Fitting a minibinder to an acidic surface on nucleoid-associated protein EH225_11160

This site on the bacterial protein EH225_11160 posed a problem of mixed chemistry. A helix presented nonpolar Met67, Leu71 and Ala74 among acidic side chains, while a nearby glycine loop offered little except backbone. A binder had to cover the greasy patch without burying unpaired charges. All structures and binding outcomes here came from computation, not measurement.

Target sequence: MKGGMNQILKQAQKMQEELSKVQENLVNITVEGSSGGGMVTVTANCQNQVLEVKIEQEVIDPDDKEMLEDLVAAAVNQALENAQKRSQEEMSKVTGGMLGNLPGGFKLPGM

Starting 67-residue binder: SRRRRRNLQYFLRDAIRNGVIPAVDLEALSVEELRAMLRRNVGKMSRSTAPMARRVLERIEREEAAA

Predicted complex (target, then binder):
């Protein structure tokens, strides 16, 4: 009994270490969102930091500020959604690979 | 009207890019046709863009009611 528990505990500790490494590296992974058929493009990293906003000149209209605000919001929302999706994909590579090595097909909550 | 056409086209281009509607010649449509097309399809747009598309439709409808 004790030997089987040590195997499971050691595997869980290894998974936690690998997840920490993935989390630290997320800042280096970038994603993109866009709106208006490409008129606004936003680059973010997978730690949800917006890195760059590119706005095409033709969408800048001083008499229609609200339209630009909507396009920027849409592009930011898409970039952050893509960052979350990519972060989940990177994390699942670790949990999916390591859970397959656990005795009895053990599952963790949140998977 | 030229501004309204442009604003509707921005979100319809997103809808075409994302496969919400088939590729159509947006320059061939009237402002009224563009607005109706966006109105019919806004519910199928992503959570990232649908709220903003709804705000554009509301502004256009408000402007038309005031005219």
């Amino acid at each position: 009994m004790k030997g089987g528990m040590n195997q499971i505990l050691k595997q869980a500790q290894k998974m936690q270490e690998e997840l920490s490494k993935v989390q630290e590296n997320l800042v280096n992974i970038t994603v993109e969102g866009s709106s208006g058929g490409g008129m606004v493009t936003v680059t973010a990293n997978c730690q949800n930091q917006v890195l760059e906003v590119k706005i095409e000149q033709e969408v800048i209209d001083p008499d229609d500020k609200e339209m630009l605000e909507d396009l920027v919001a849409a592009a930011v929302n898409q970039a952050l959604e893509n960052a979350q999706k990519r972060s989940q994909e990177e994390m699942s590579k670790v949990t999916g690979g390591m859970l397959g090595n656990l005795p009895g097909g053990f599952k963790l909550p949140g998977m | 009207s030229r501004r309204r056409r442009r604003n509707l086209q921005y979100f319809l281009r997103d809808a075409i890019r994302n496969g919400v509607i088939p590729a159509v010649d947006l320059e061939a449509l009237s402002v009224e046709e563009l607005r109706a097309m966006l109105r019919r399809n806004v519910g199928k747009m992503s959570r990232s863009t649908a709220p903003m598309a709804r705000r554009v439709l509301e502004r256009i409808e408000r402007e038309e009611a005031a005219a």

In the starting model, the binder's first helix laid Tyr10 and Phe11 on the nonpolar patch and Asp14 against the glycine loop. Its third helix followed the target helix, with Arg55 and Arg59 meeting acidic residues. Each trial made substitutions in the baseline, the best binder so far.

Trial 1 combined Asn7Asp, Arg47Trp and Arg59Phe, and predicted binding went down sharply. No reliable complex emerged. In the baseline, binder Asn7 hydrogen-bonded to target Asp64, and binder Arg59 formed salt bridges with target Glu66 and Asp70. Putting one acid beside another and removing a positive charge were both plausible liabilities, though neither was isolated.

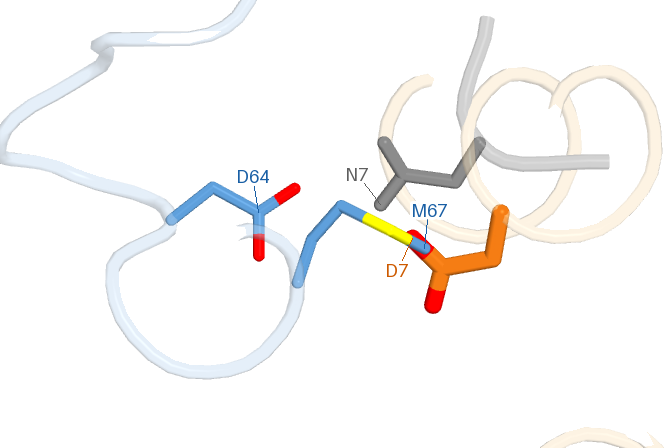
Asn7Asp beside target Asp64 and Met67, with the old side chain gray, the new one orange and target residues blue. Dashes in these pictures mark polar contacts in a single prediction; some don't hold up in repeat predictions, and the text doesn't count them.

With Asn7Asp, Ser48Pro and Arg59Met in trial 2, the binder was predicted to bind far worse, and its placement was uncertain. The same electrostatic concerns applied, since methionine kept some of arginine's length but none of its charge. Proline also removed the hydroxyl of binder Ser48, which had hydrogen-bonded to target Glu81.

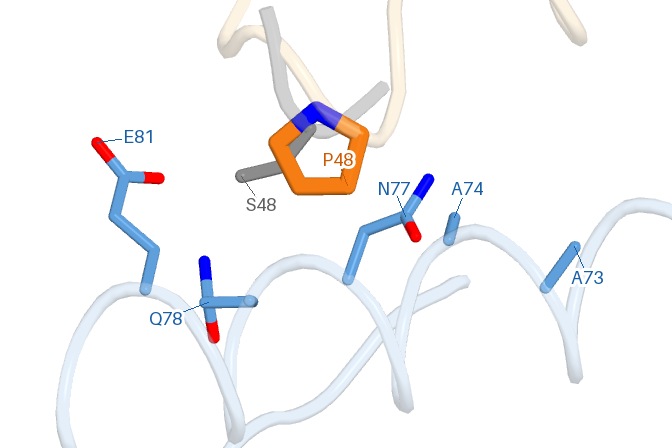
Ser48Pro laid onto the earlier design's pose, with target Asn77, Gln78 and Glu81.

The call for Met52Asn in trial 3 was that modelled binding was down. Binder Met52 had rested on target Asp70, Ala73 and Ala74. The shorter asparagine gained a hydrogen bond to Asp70 but no longer reached Ala73, so in this background the polar contact apparently did not repay the lost packing.

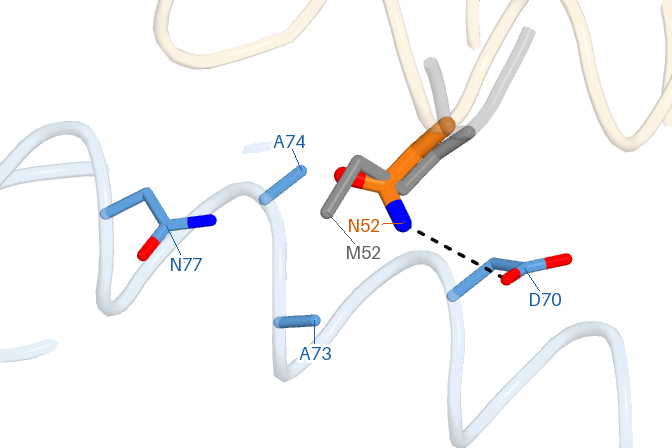
Met52Asn with target Asp70, Ala73, Ala74 and Asn77.

Under Arg6Glu, Phe11Tyr and Arg17Ser in trial 4, predicted binding fell steeply, leaving no trustworthy arrangement to inspect. Binder Arg6 had paired with target Asp61 and Asp64, which a glutamate would probably repel. Tyrosine added a hydroxyl to a ring that had sat on target Met67 and Leu71, and serine shortened the side chain that had reached target Ser34. Any of these could have contributed.

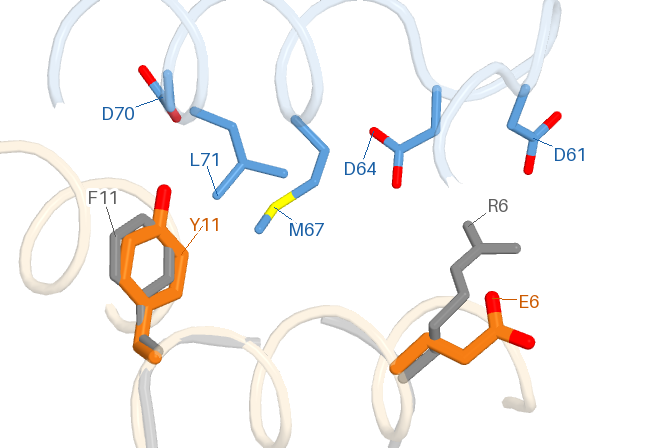
Phe11Tyr and Arg6Glu laid onto the earlier design's pose, with target Asp61, Asp64, Met67 and Leu71.

Given Asn7Gln and Val31Glu in trial 5, the binder was expected to bind much worse, and the model could not place it confidently. Glutamine kept the amide but lengthened its reach, perhaps spoiling the hydrogen bond to target Asp64. Binder Val31, in the second helix, had no steady target contact, although a new charge there could have affected the fold.

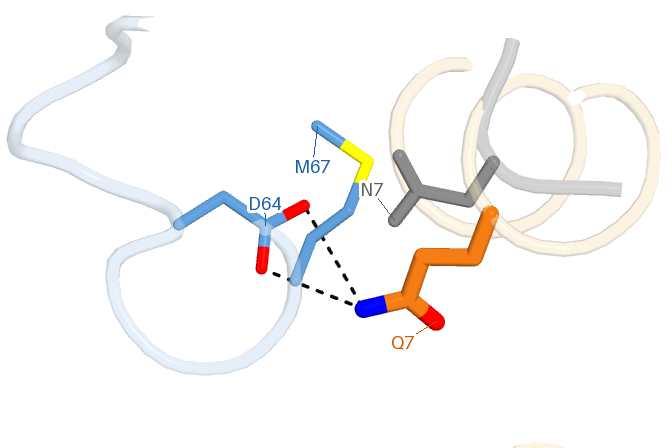
Asn7Gln with target Asp64 and Met67.

For Leu29Tyr in trial 6, the prediction was that binding was up. Neither residue at this binder loop position made steady contact with the target, so the contacts did not explain the gain. Tyr29 was carried into the baseline.

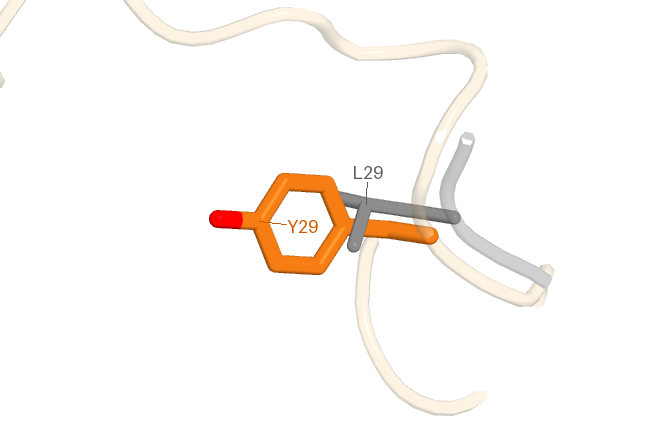
Leu29Tyr, with no target residue close enough to be drawn.

With Arg47Pro in trial 7, computed binding stayed about where it was. Neither arginine nor proline in this binder loop engaged the target consistently, which suggested that the side chain contributed little at this stage. The baseline kept Arg47.

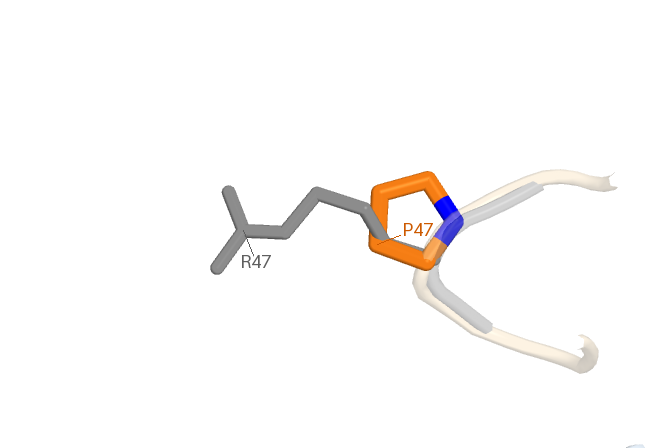
Arg47Pro, with no target residue near enough to show.

When Ser48Asn was made in trial 8, the binder was predicted to bind worse. Asparagine still lay against target Asn77 and Gln78 and hydrogen-bonded to Glu81, but the binder backbone's hydrogen bond to Asn77 disappeared. Binder Thr49 also left target Ala74, and binder Arg17 lost its bond to target Ser34. The larger side chain may have nudged the binder out of position.

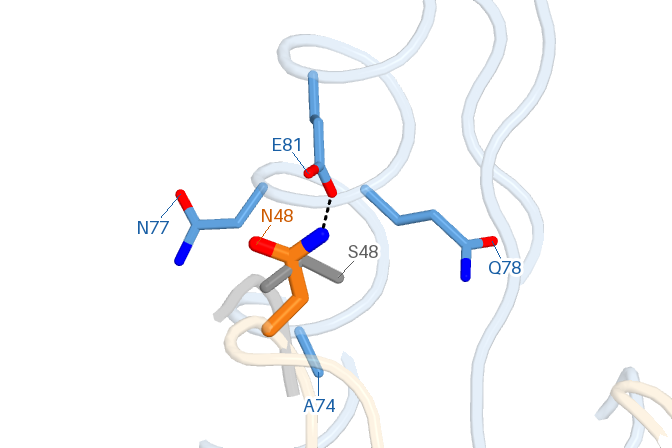
Ser48Asn with target Ala74, Asn77, Gln78 and Glu81.

The verdict on Tyr10Leu with Arg55Leu in trial 9 was that predicted binding was far down, with no dependable binding geometry. Binder Tyr10 had spanned target Gly36, Met39, Val59, Met67 and Leu71, a pocket that leucine would probably fill less completely. The other leucine could not replace binder Arg55's salt bridge to target Asp70. The two effects could not be separated.

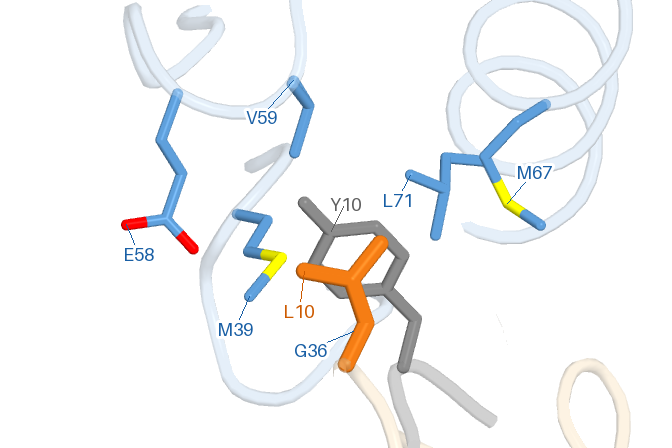
Tyr10Leu with target Gly36, Met39, Val59, Met67 and Leu71.

After Ser48Tyr in trial 10, modelled binding dropped heavily. Tyrosine touched target Asn77 and hydrogen-bonded to Glu81, but gave up the Gln78 contact and the backbone bond to Asn77, while binder Thr49 again lost target Ala74. Taken with the asparagine result, this suggested a tight spot where more bulk cost more, even with the Glu81 bond intact.

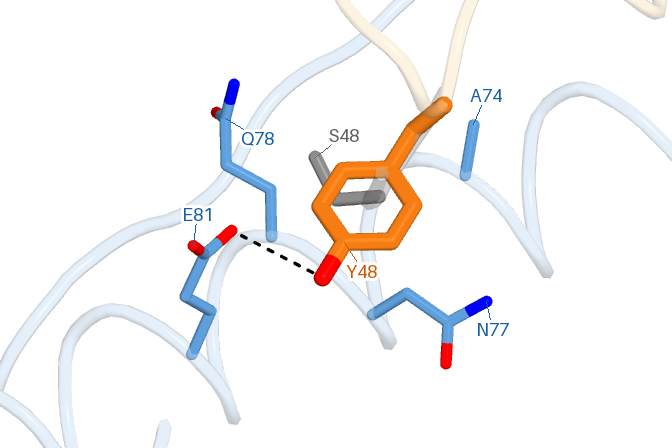
Ser48Tyr with target Ala74, Asn77, Gln78 and Glu81.

With Ser48Ala and Val56Ala in trial 11, the binder was expected to bind better. Binder Ala48 gave up the hydrogen bond to target Glu81 but kept the backbone bond to Asn77 and the packing on Asn77 and Gln78. Binder Ala56 still touched target Met67, as valine had. Smaller, helix-friendly side chains may have let the third helix sit more comfortably, though neither was tested alone. Both joined the baseline.

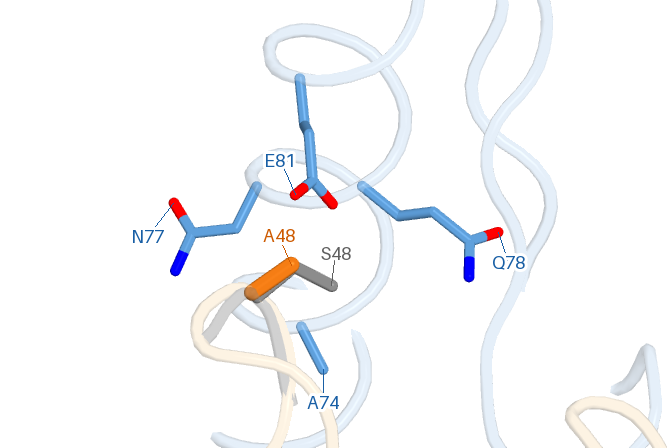
Ser48Ala with target Ala74, Asn77, Gln78 and Glu81.

The call for Thr49Ile, Met52Asn and Glu64Leu in trial 12 was that computed binding was up. Binder Ile49 settled onto target Ala74, which threonine had only grazed, a natural pairing of nonpolar groups. Binder Asn52 lost methionine's contact with target Asn77 but hydrogen-bonded to Asp70 and this time kept Ala73 as well as Ala74. Binder position 64 had no steady target contact before or after.

Nearby, binder Phe11 picked up target Asp70, and binder Ala48 reached target Glu81 while losing its backbone bond to Asn77. Since Met52Asn alone had lowered predicted binding earlier, either its new surroundings suited it or the other substitutions outweighed its cost. All three were carried forward.

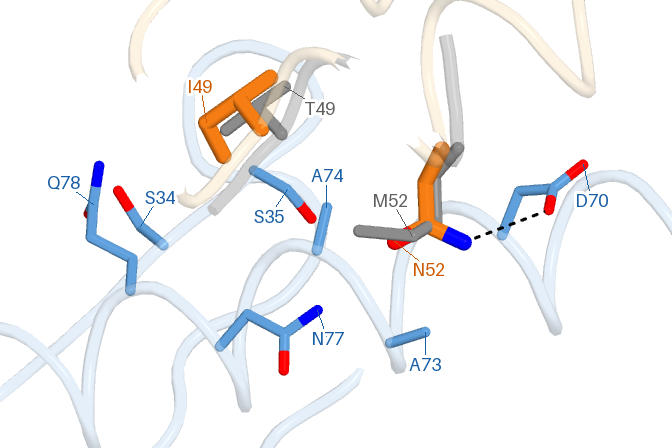
Met52Asn and Thr49Ile with target Asp70, Ala73, Ala74 and Asn77.

With Asn7His, Tyr10Phe and Arg59Tyr in trial 13, predicted binding declined sharply. Binder His7 hydrogen-bonded to target Asp70 instead of Asp64, while binder Phe10 kept tyrosine's packing and added target Glu58. Binder Tyr59 still touched target Glu66 but lost arginine's hydrogen bond to that residue's backbone and its salt bridge to Asp70. Binder Phe11 and Ala56 both left target Met67, and new contacts from binder Arg4 and Arg6 apparently did not compensate.

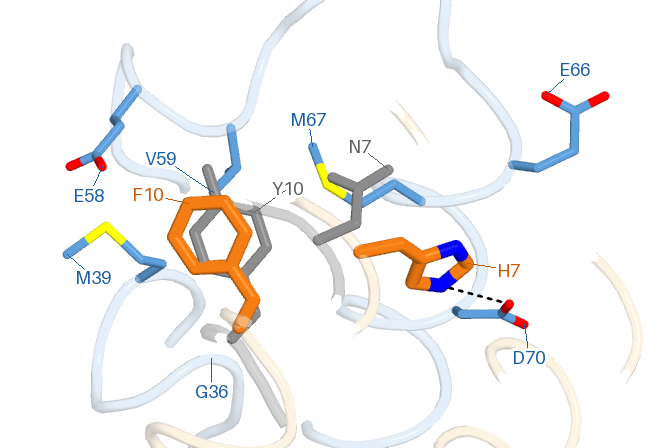
Tyr10Phe and Asn7His with target Met39, Glu58, Val59, Met67 and Asp70.

Once Phe11Tyr and Arg59Phe were made in trial 14, the binder was predicted to bind far worse, with no convincing docked structure. A hydroxyl at binder position 11 might have been awkward to bury near target Met67 and Leu71, and phenylalanine at 59 could not pair with target Asp70. Both had appeared in earlier losing combinations, but never alone.

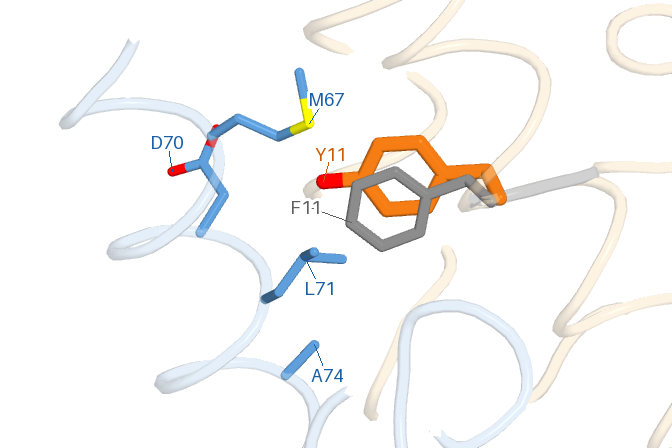
Phe11Tyr with target Met67, Asp70, Leu71 and Ala74.

For Arg6Lys, Phe11Met and Asn52Asp in trial 15, modelled binding was down by a wide margin, and the complex could not be reliably modelled. Lysine preserved the charge that had paired with target Asp61, but methionine removed the flat ring over target Met67 and Leu71. Aspartate put a negative charge where binder Asn52 had hydrogen-bonded to target Asp70, making repulsion a likely but unproven contributor.

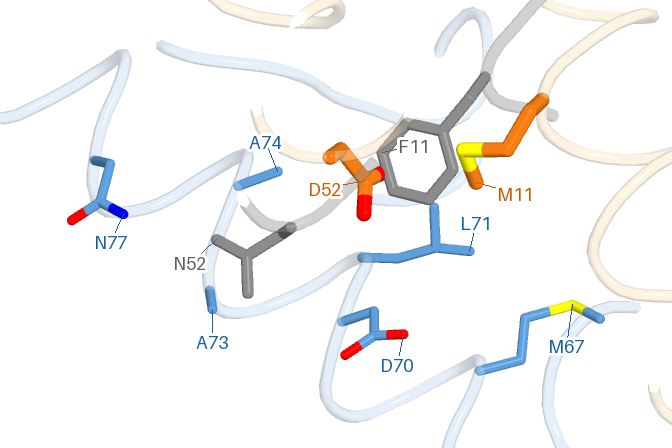
Asn52Asp and Phe11Met with target Met67, Asp70, Leu71 and Ala74.

Under Asn7Val, Tyr10Phe and Arg13Met in trial 16, predicted binding fell a long way. Binder Val7 still touched target Met67 but could not hydrogen-bond to Asp64. Binder Phe10 kept tyrosine's neighbors, and binder Met13 touched target Gly37 as arginine had. Binder Arg6 gained a bond to the backbone of target Glu58, yet binder Phe11 and Ala56 again lost target Met67. As in trial 13, changing positions 7 and 10 together coincided with a loosened hold on that methionine.

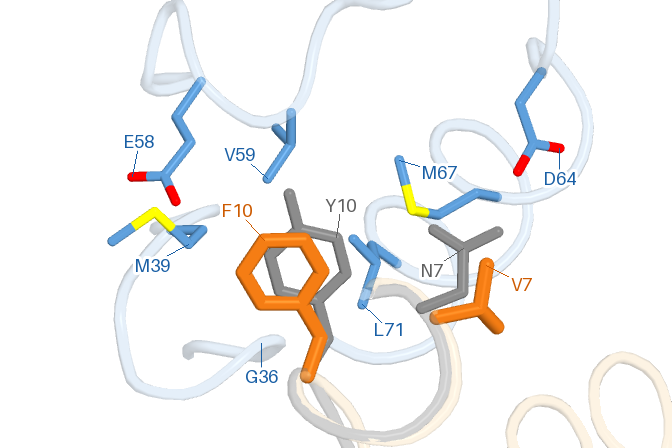
Tyr10Phe and Asn7Val with target Met39, Val59, Asp64, Met67 and Leu71.

The best design was therefore the one from trial 12, carrying Leu29Tyr, Ser48Ala, Thr49Ile, Met52Asn, Val56Ala and Glu64Leu. It was predicted to bind far better than the start, with a confidently modelled interface.

Final binder: SRRRRRNLQYFLRDAIRNGVIPAVDLEAYSVEELRAMLRRNVGKMSRAIAPNARRALERIERELAAA

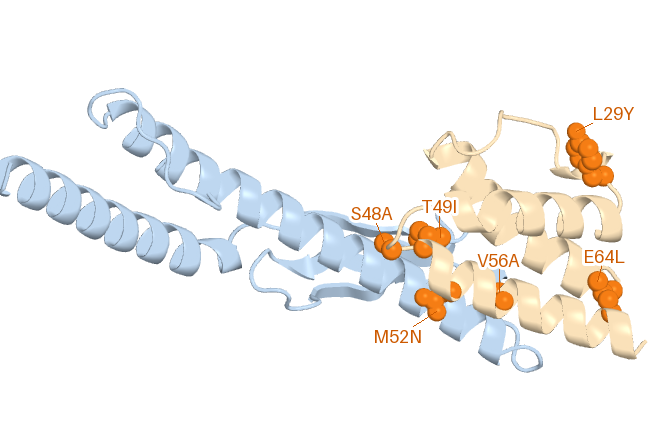
The final complex, with the target pale blue, the binder pale orange and side chains that differ from the start as orange spheres.

For this target, the predictions favored binder Tyr10 and Phe11 over the patch around target Met67 and Leu71, with binder Asn7 bonding to target Asp64. They favored arginines facing the acids, binder Arg6 at target Asp61 and binder Arg55 and Arg59 at target Asp70. Support for these came from contacts and combined substitutions only. Binder Asp14, never varied, held the backbone of the target's glycine loop alongside binder Arg17.

Along the target helix, the predictions favored small residues at binder positions 48 and 56 and a nonpolar one at 49, with asparagine at 52 only in that company. Bulk at 48 was the clearest thing to avoid. Combinations that set acids against the target's acids, or replaced Asn7, the aromatic pair or those arginines, were all predicted to bind far worse.